# Editing a minibinder against a VapC family toxin

The target is a type II toxin-antitoxin system VapC family toxin from Chloroflexota.

Target sequence: MSINWSKSVIKDKSIFVLDSYALLAFLENETGSQRVHELLDLAKIGKIQVSMSIVNLGEVLYITERERGLPITQKVLALIEELPITIEEATRDLVFGAAHIKARHAVSYADAFAAAQSILQKAILITGDTEFKSIEKEITIEWI

Starting binder, 75 residues: ERRRRKLSPVEQILQKLARRYLRAKRRGDTELAEALLEQIKAIMKANGMDSPFELNLLIKQAEFTMSREDEEEEQ

The predicted pose of the binder on its target:
């Protein structure tokens, strides 16, 4: 095998963005959980990158706290910290991108962050949330 | 080290059992896997952790930390 360390490793690594739907499906073992699990396994061995906007993580956390209480939410956060997910900060570029999407599409603001994150990273968005159909021309979606 | 979350004694026992459960499942030892799962559920119930959601979290955490546990024990 001939390896070009400077080009193929960096340029060929695929990036996947999870929205709140995808992470919740994994945590709850609902439809789509198996695919998210497979992506996390690939990220663990370094074959892909899995990212999530901190805004969508916050949504997962407040939904979990509302439904299951704070002690269980602390356990969920501890698990997420062990998962091979890069939590991306809400930069000016991300916020402005999310605002631009929210202004033009009938999606929640949290969904706009997931979409903006996928655009910013040239990533594939993993979701089962049909609200994203209105943005499908602007982003690459893998439906779960 | 300092960034690692400390596990309670019950959590430590449950993580050990969950790792054994996962190893049994991976090698196809379904009778042992079923017995370990029932033991995990019983300990969790005795300690107020009896939701299916908490069991799922335990198993996922064990799955994604098994190589870390091996590294820590061998080094």
């Amino acid at each position: 095998m001939s390896i070009n360390w400077s080009k193929s490793v960096i340029k060929d690594k695929s990036i996947f963005v999870l929205d709140s739907y995808a992470l919740l499906a994994f945590l709850e073992n609902e439809t789509g959980s198996q695919r998210v699990h497979e992506l996390l396994d690939l990220a663990k061995i370094g074959k892909i990158q899995v990212s999530m906007s901190i805004v969508n993580l916050g949504e997962v956390l407040y939904i979990t706290e509302r439904e299951r209480g704070l002690p269980i939410t602390q356990k969920v956060l501890a698990l997420i910290e062990e998962l091979p997910i890069t939590i991306e900060e809400a930069t000016r570029d991300l916020v402005f991108g999310a605002a631009h999407i929210k202004a033009r599409h009938a999606v929640s603001y949290a969904d706009a962050f997931a979409a903006a994150q996928s655009i910013l990273q040239k990533a594939i968005l993993i979701t089962g949330d049909t609200e994203f159909k209105s943005i499908e021309k602007e982003i690459t979606i893998e439906w779960i | 080290e300092r960034r690692r979350r400390k596990l309670s004694p019950v959590e430590q026992i449950l993580q050990k059992l969950a790792r054994r459960y996962l190893r049994a499942k991976r090698r196809g030892d379904t009778e042992l896997a079923e017995a370990l799962l029932e033991q995990i559920k019983a300990i969790m119930k005795a300690n107020g952790m009896d939701s299916p959601f908490e069991l799922n979290l335990l198993i996922k955490q064990a799955e994604f930390t098994m190589s870390r546990e091996d590294e820590e024990e061998e080094q």

All structures and outcomes here come from computation, and none was measured by experiment.

1. The first candidate changes binder arginine 5 to tyrosine and glutamate 63 to glutamine, and against the starting design its predicted binding is about equivalent. Arg5, in the N-terminal loop, only grazes target Lys75, and tyrosine finds no steady partner. On helix 3, Gln63 keeps a backbone hydrogen bond to target Lys44 and removes a like charge beside Asp41, but loses the hydrogen bond to His37. Relief and loss may cancel, and neither edit is kept.

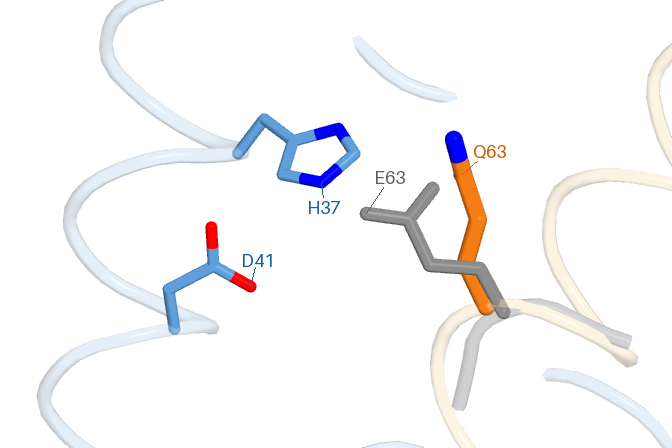
Glutamate 63 to glutamine near target His37 and Asp41, with the old side chain gray, the new one orange and target residues blue. These views use one predicted model apiece and draw its polar contacts as dashes; some don't hold up in repeat predictions, and the text doesn't count them.

2. Next comes glutamine 61 to tryptophan. Between this candidate and the starting design, the better predicted binder is the candidate. Gln61, on helix 3, hardly reaches target Leu79, whereas the indole lies against Ala78, Leu79 and Glu82, probably covering helical surface that the smaller, polar side chain left open. Binder Glu11 also gains a salt bridge to target Lys75. This becomes the best design so far.

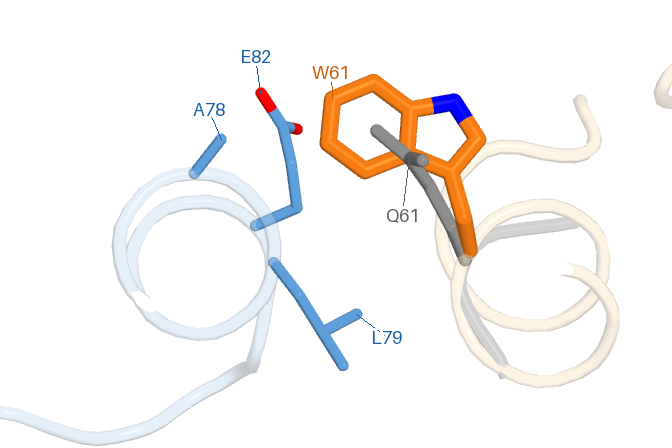
Glutamine 61 to tryptophan, with target Ala78, Leu79 and Glu82.

3. Relative to the best design so far, phenylalanine 53 to arginine makes the predicted interaction much weaker. Phe53, also on helix 3, nestles among target Leu27, Glu28, Arg68, Ile72 and Val76. Arginine retains only the contact with target Arg68, and sets its own positive charge beside it. Lost hydrophobic packing and repulsion are the likely costs, and the edit is dropped.

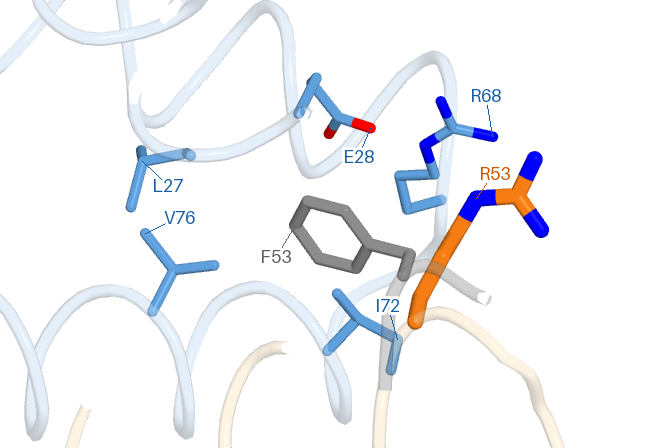
Phenylalanine 53 to arginine, with target Leu27, Glu28, Arg68, Ile72 and Val76.

4. With phenylalanine 53 to tyrosine, the modelled interaction keeps roughly the strength of the best design so far. The ring still meets target Arg68, Ile72 and Val76, though no longer Leu27 or Glu28. An uncharged ring seems to preserve enough of the packing, but the hydroxyl brings no evident benefit, so Phe53 stays.

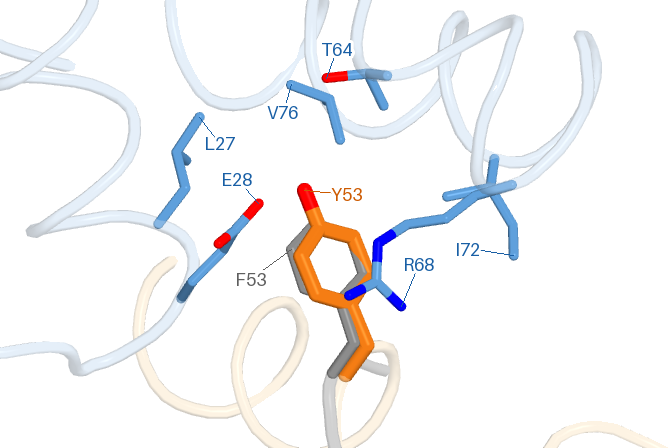
Phenylalanine 53 to tyrosine, with target Leu27, Glu28, Thr64, Arg68, Ile72 and Val76.

5. In the modelled complex, the arginine 2 to lysine candidate binds about as favorably as the best design so far. This loop arginine merely brushes target Glu81, and lysine keeps the charge without making a steady contact. There is apparently little to lose here, and the edit is not kept.

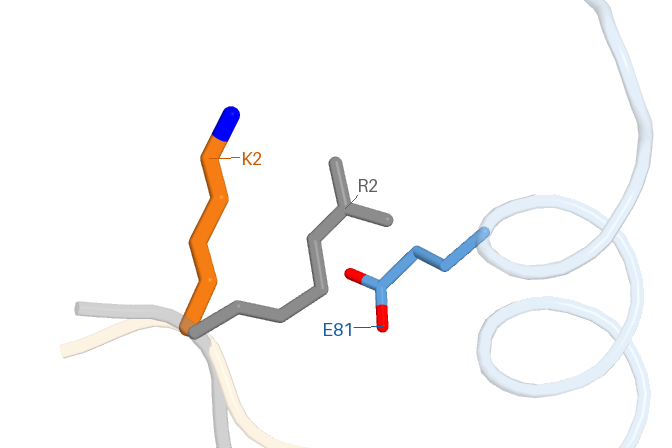
Arginine 2 to lysine, with target Glu81.

6. Arginine 3 to leucine together with phenylalanine 64 to leucine gives far weaker predicted binding than the best design so far. In the loop, Leu3 reaches target Ala78 where arginine had no steady contact. On helix 3, Phe64 spans target His37, Leu40, Leu83 and Pro84, while Leu64 packs only against Leu83 and makes a backbone hydrogen bond to Lys44. Binder Arg4 also loses its salt bridge to target Glu82. The missing ring is the natural suspect, though this pair alone cannot settle that. Both edits are dropped.

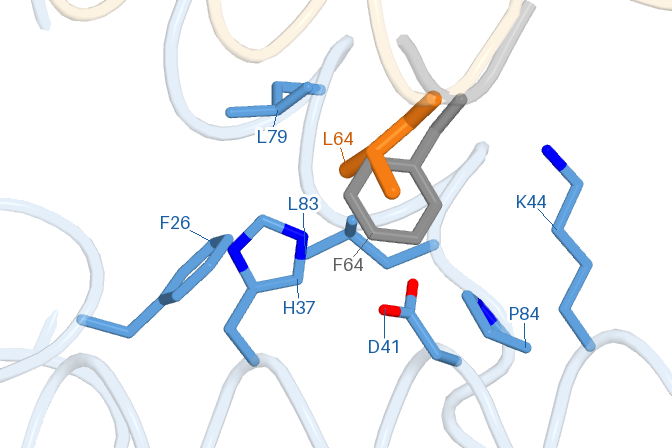
Phenylalanine 64 to leucine, with target Phe26, His37, Asp41, Lys44, Leu79, Leu83 and Pro84.

7. Of the best design so far and the phenylalanine 53 to leucine candidate, neither is clearly the better predicted binder. Leucine holds on to target Leu27, Arg68 and Ile72 but lets go of Glu28 and Val76. Nearby, binder Asn56 gains a hydrogen bond to the backbone of target Leu27, and binder Lys60 packs against the same residue. This site appears to need hydrophobic bulk more than aromaticity. Phe53 is retained.

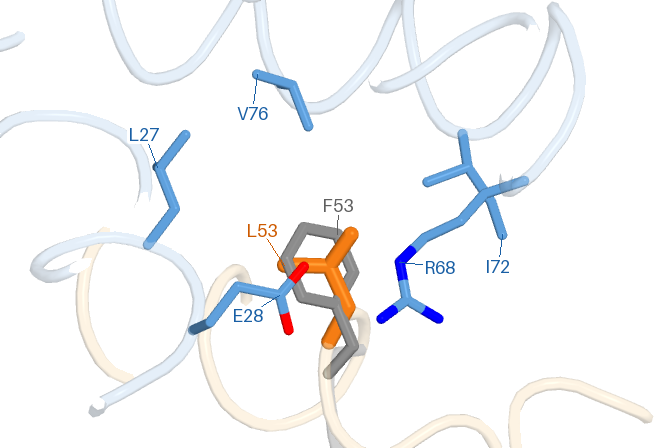
Phenylalanine 53 to leucine, with target Leu27, Glu28, Arg68, Ile72 and Val76.

8. Pairing phenylalanine 53 to leucine with aspartate 70 to glutamate leaves the computed interaction neither stronger nor weaker than in the best design so far. Leu53 now rests on target Leu27 and Arg68, and the gains at binder Asn56 and Lys60 recur. Position 70, on helix 4, has no steady target contact with either acid, so the extra methylene presumably matters little. Neither edit goes forward.

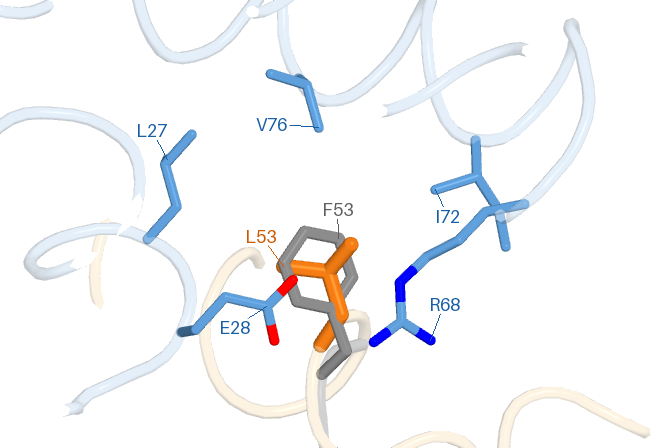
Phenylalanine 53 to leucine, with target Leu27, Glu28, Arg68, Ile72 and Val76.

9. With glutamate 11 to tyrosine and phenylalanine 53 to leucine, the predicted interaction loses strength against the best design so far. Leu53 sits much as it did alone, against target Leu27, Arg68 and Ile72. Tyr11, on helix 1, gives up the salt bridge to target Lys75 and replaces it with nothing, while binder Arg4 and Arg5 lose their hold on target Glu82 and Ala78. Since Leu53 alone was neutral, suspicion falls on Tyr11, though the cause need not be its own lost salt bridge. The pair is discarded.

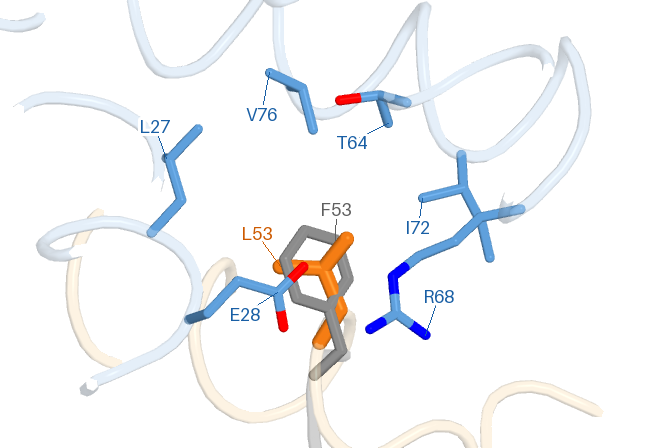
Phenylalanine 53 to leucine, with target Leu27, Glu28, Thr64, Arg68, Ile72 and Val76.

10. The leucine 57 to arginine candidate is modelled to bind far less favorably than the best design so far. Leu57 lies a helical turn beyond Phe53 and leans on target Val76. With arginine, the complex cannot be placed reliably, so there are no new contacts to interpret. A long, charged side chain plausibly suits this hydrophobic spot poorly, and Leu57 stays.

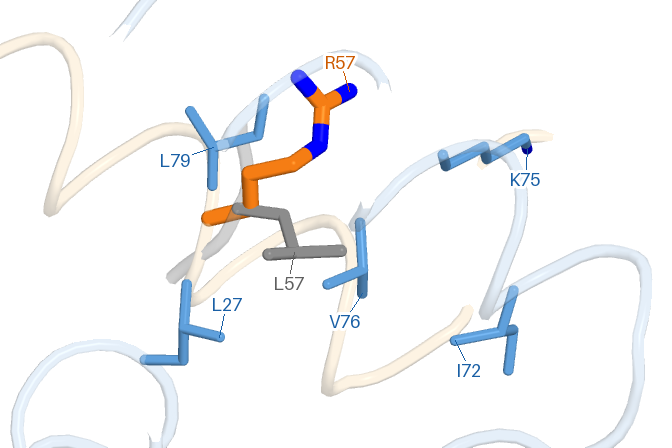
Leucine 57 to arginine, with target Leu27, Ile72, Lys75, Val76 and Leu79.

11. Asparagine 56 to glutamine, set against the best design so far, is about equivalent in predicted binding. The longer amide on helix 3 still hydrogen-bonds to Asn29 in a target loop, though it no longer packs against it, so either amide seems to serve. The salt bridge from binder Glu11 to target Lys75 disappears without evident penalty, suggesting that it is dispensable. Asn56 is kept.

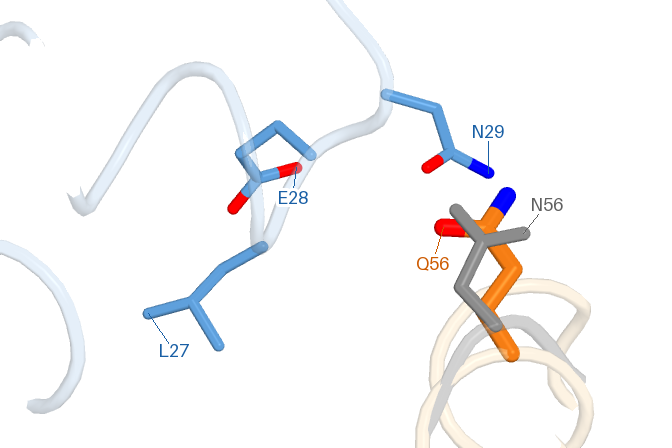
Asparagine 56 to glutamine, with target Leu27, Glu28 and Asn29.

12. Here phenylalanine 64 to leucine comes alone, and the best design so far is by a wide margin the better predicted binder. Leucine abandons target His37, Leu40, Leu83 and Pro84 and touches Glu82 instead. Its binder neighbor Glu63 loses the hydrogen bonds to target His37 and Lys44. This edit is thus enough to produce a large loss like that of candidate 6, probably because leucine lacks the breadth and reach to fill the site. Phe64 stays.

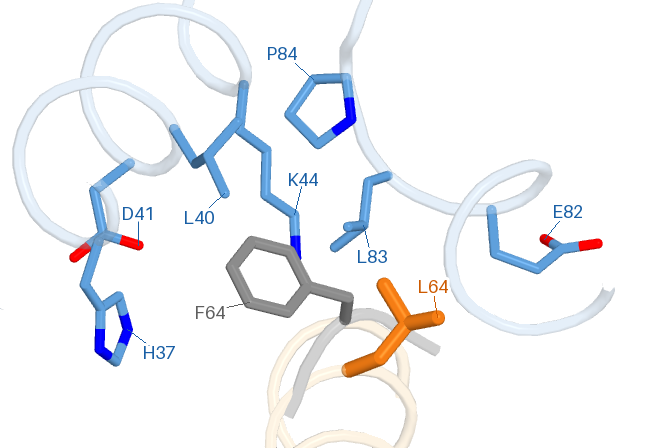
Phenylalanine 64 to leucine, with target His37, Leu40, Asp41, Lys44, Glu82, Leu83 and Pro84.

13. Relative to the best design so far, leucine 57 to valine with glutamate 63 to glutamine leaves the predicted interaction about as strong. Valine trades target Val76 for Leu79, so the contact remains hydrophobic. Gln63 again removes the like charge near target Asp41, but now only skims His37 and Lys44. Both edits may be even exchanges, and neither is adopted.

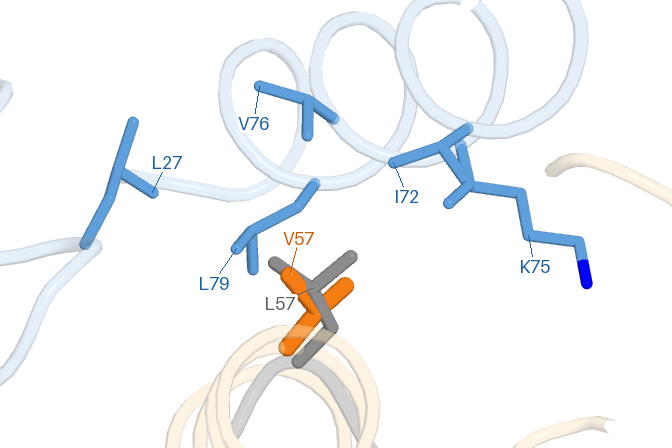
Leucine 57 to valine, with target Leu27, Ile72, Lys75, Val76 and Leu79.

14. With leucine 57 to phenylalanine, the computed interaction falls below the strength of the best design so far. The ring itself touches more of the target, adding Lys75 and Leu79 to Val76. Around it, however, binder Phe53 loses target Leu27, Glu54 loses Ile72, and Lys60 loses Leu79. I read this as a side chain too bulky for its place, gaining contacts at its neighbors' expense. It is not kept.

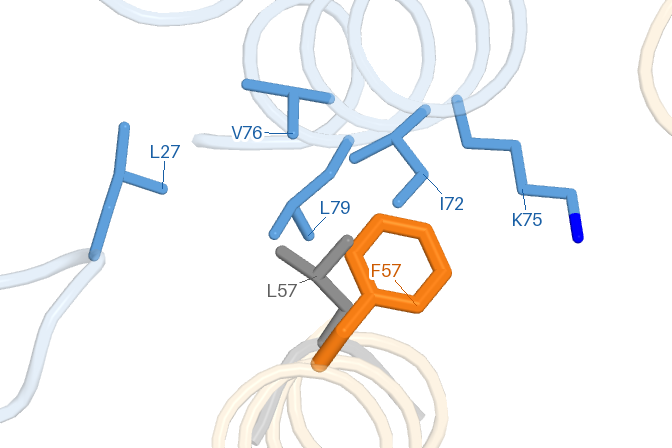
Leucine 57 to phenylalanine, with target Leu27, Ile72, Lys75, Val76 and Leu79.

15. The candidate combining leucine 57 to isoleucine and tryptophan 61 to tyrosine is modelled to bind more favorably than the best design so far. Isoleucine keeps target Val76 and adds Leu79, while tyrosine covers Ala78, Leu79 and Glu82 as tryptophan did. Binder Asn56 gains the hydrogen bond to the backbone of target Leu27, and the Glu11 salt bridge goes. Helix 3 may seat more snugly, but neither edit was tried alone, so the credit belongs to the pair. Both carry forward in the new best design so far.

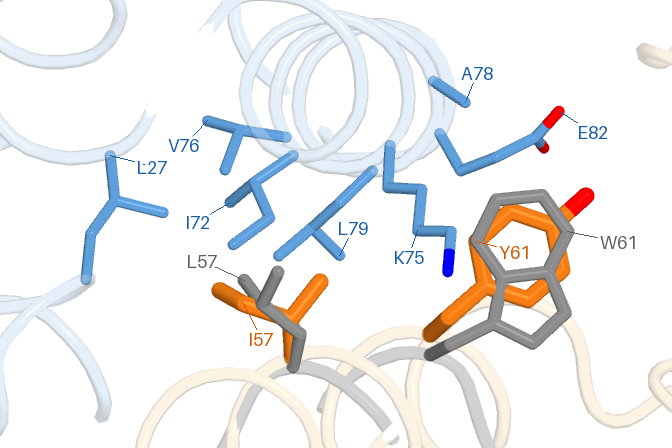
Leucine 57 to isoleucine and tryptophan 61 to tyrosine, with target Leu27, Ile72, Lys75, Val76, Ala78, Leu79 and Glu82.

16. On this background, phenylalanine 53 to leucine is about equivalent to the best design so far in predicted binding. Leucine again keeps target Leu27, Arg68 and Ile72 and gives up Glu28 and Val76. Binder Ile57 picks up target Lys75, and Lys60 picks up Leu27, perhaps making up the difference. Phe53 remains.

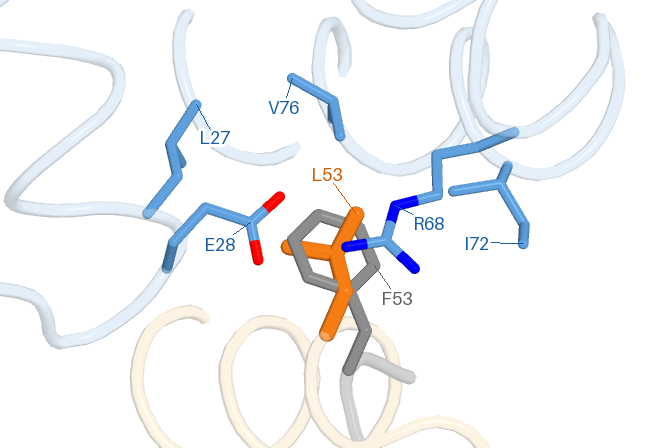
Phenylalanine 53 to leucine, with target Leu27, Glu28, Arg68, Ile72 and Val76.

17. Arginine 2 to lysine returns, and neither the candidate nor the best design so far emerges as the better predicted binder. Neither side chain makes a steady target contact, which fits a loop position outside the interface. Arg2 stays.

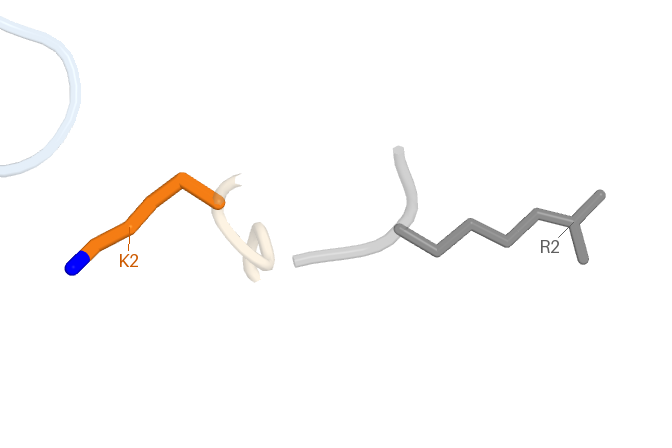
Arginine 2 to lysine, with the old binder laid onto the new pose and no target residue close enough to draw.

18. Relative to the best design so far, arginine 5 to tyrosine makes the predicted interaction neither stronger nor weaker. Both side chains rest on target Ala78, a contact that should not require a charge. Binder Arg4 stops packing against target Glu82 at no apparent cost. The edit is not kept.

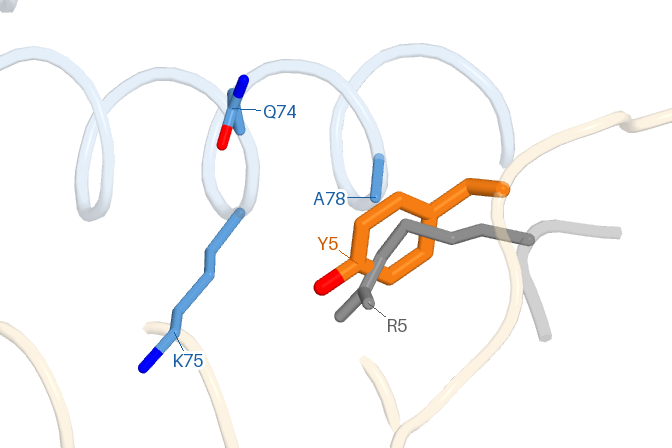
Arginine 5 to tyrosine, with target Gln74, Lys75 and Ala78.

The best design overall is candidate 15, which differs from the start by leucine 57 to isoleucine and glutamine 61 to tyrosine. It is predicted to bind far better than the starting design, with a confidently modelled interface.

Final sequence: ERRRRKLSPVEQILQKLARRYLRAKRRGDTELAEALLEQIKAIMKANGMDSPFELNILIKYAEFTMSREDEEEEQ

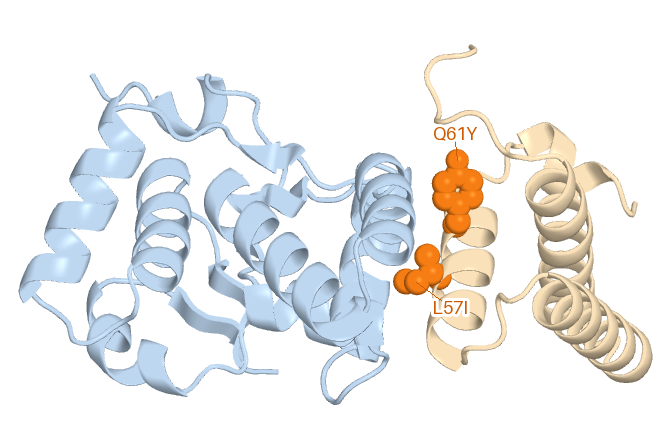
The whole final complex, with the target pale blue, the binder pale orange and the side chains that differ from the start as orange spheres.

For this target, the predictions favor a hydrophobic face along binder helix 3. Position 53 wants an uncharged, largely nonpolar side chain beside target Arg68 and Ile72, and phenylalanine, tyrosine and leucine all serve. Position 57 favors a compact aliphatic residue against target Val76 and Leu79, and position 61 an aromatic ring over Ala78, Leu79 and Glu82. Isoleucine with tyrosine is the best pairing tried. Position 64 favors phenylalanine, reaching target Phe26, His37, Leu40, Leu83 and Pro84.

Polar contacts border this face. An amide at binder position 56 bonds to target Asn29, and position 63 tolerates glutamate or glutamine. Binder Glu54 pairs with target Lys75, Arg4 with Glu82, and Lys60 bonds to Asn29 and the Phe26 backbone, though none of these binder residues was edited. The edits tried at positions 2, 5 and 70 make little difference. The predictions argue against arginine at 53 or 57, phenylalanine at 57, leucine at 64 and, less certainly, tyrosine at 11.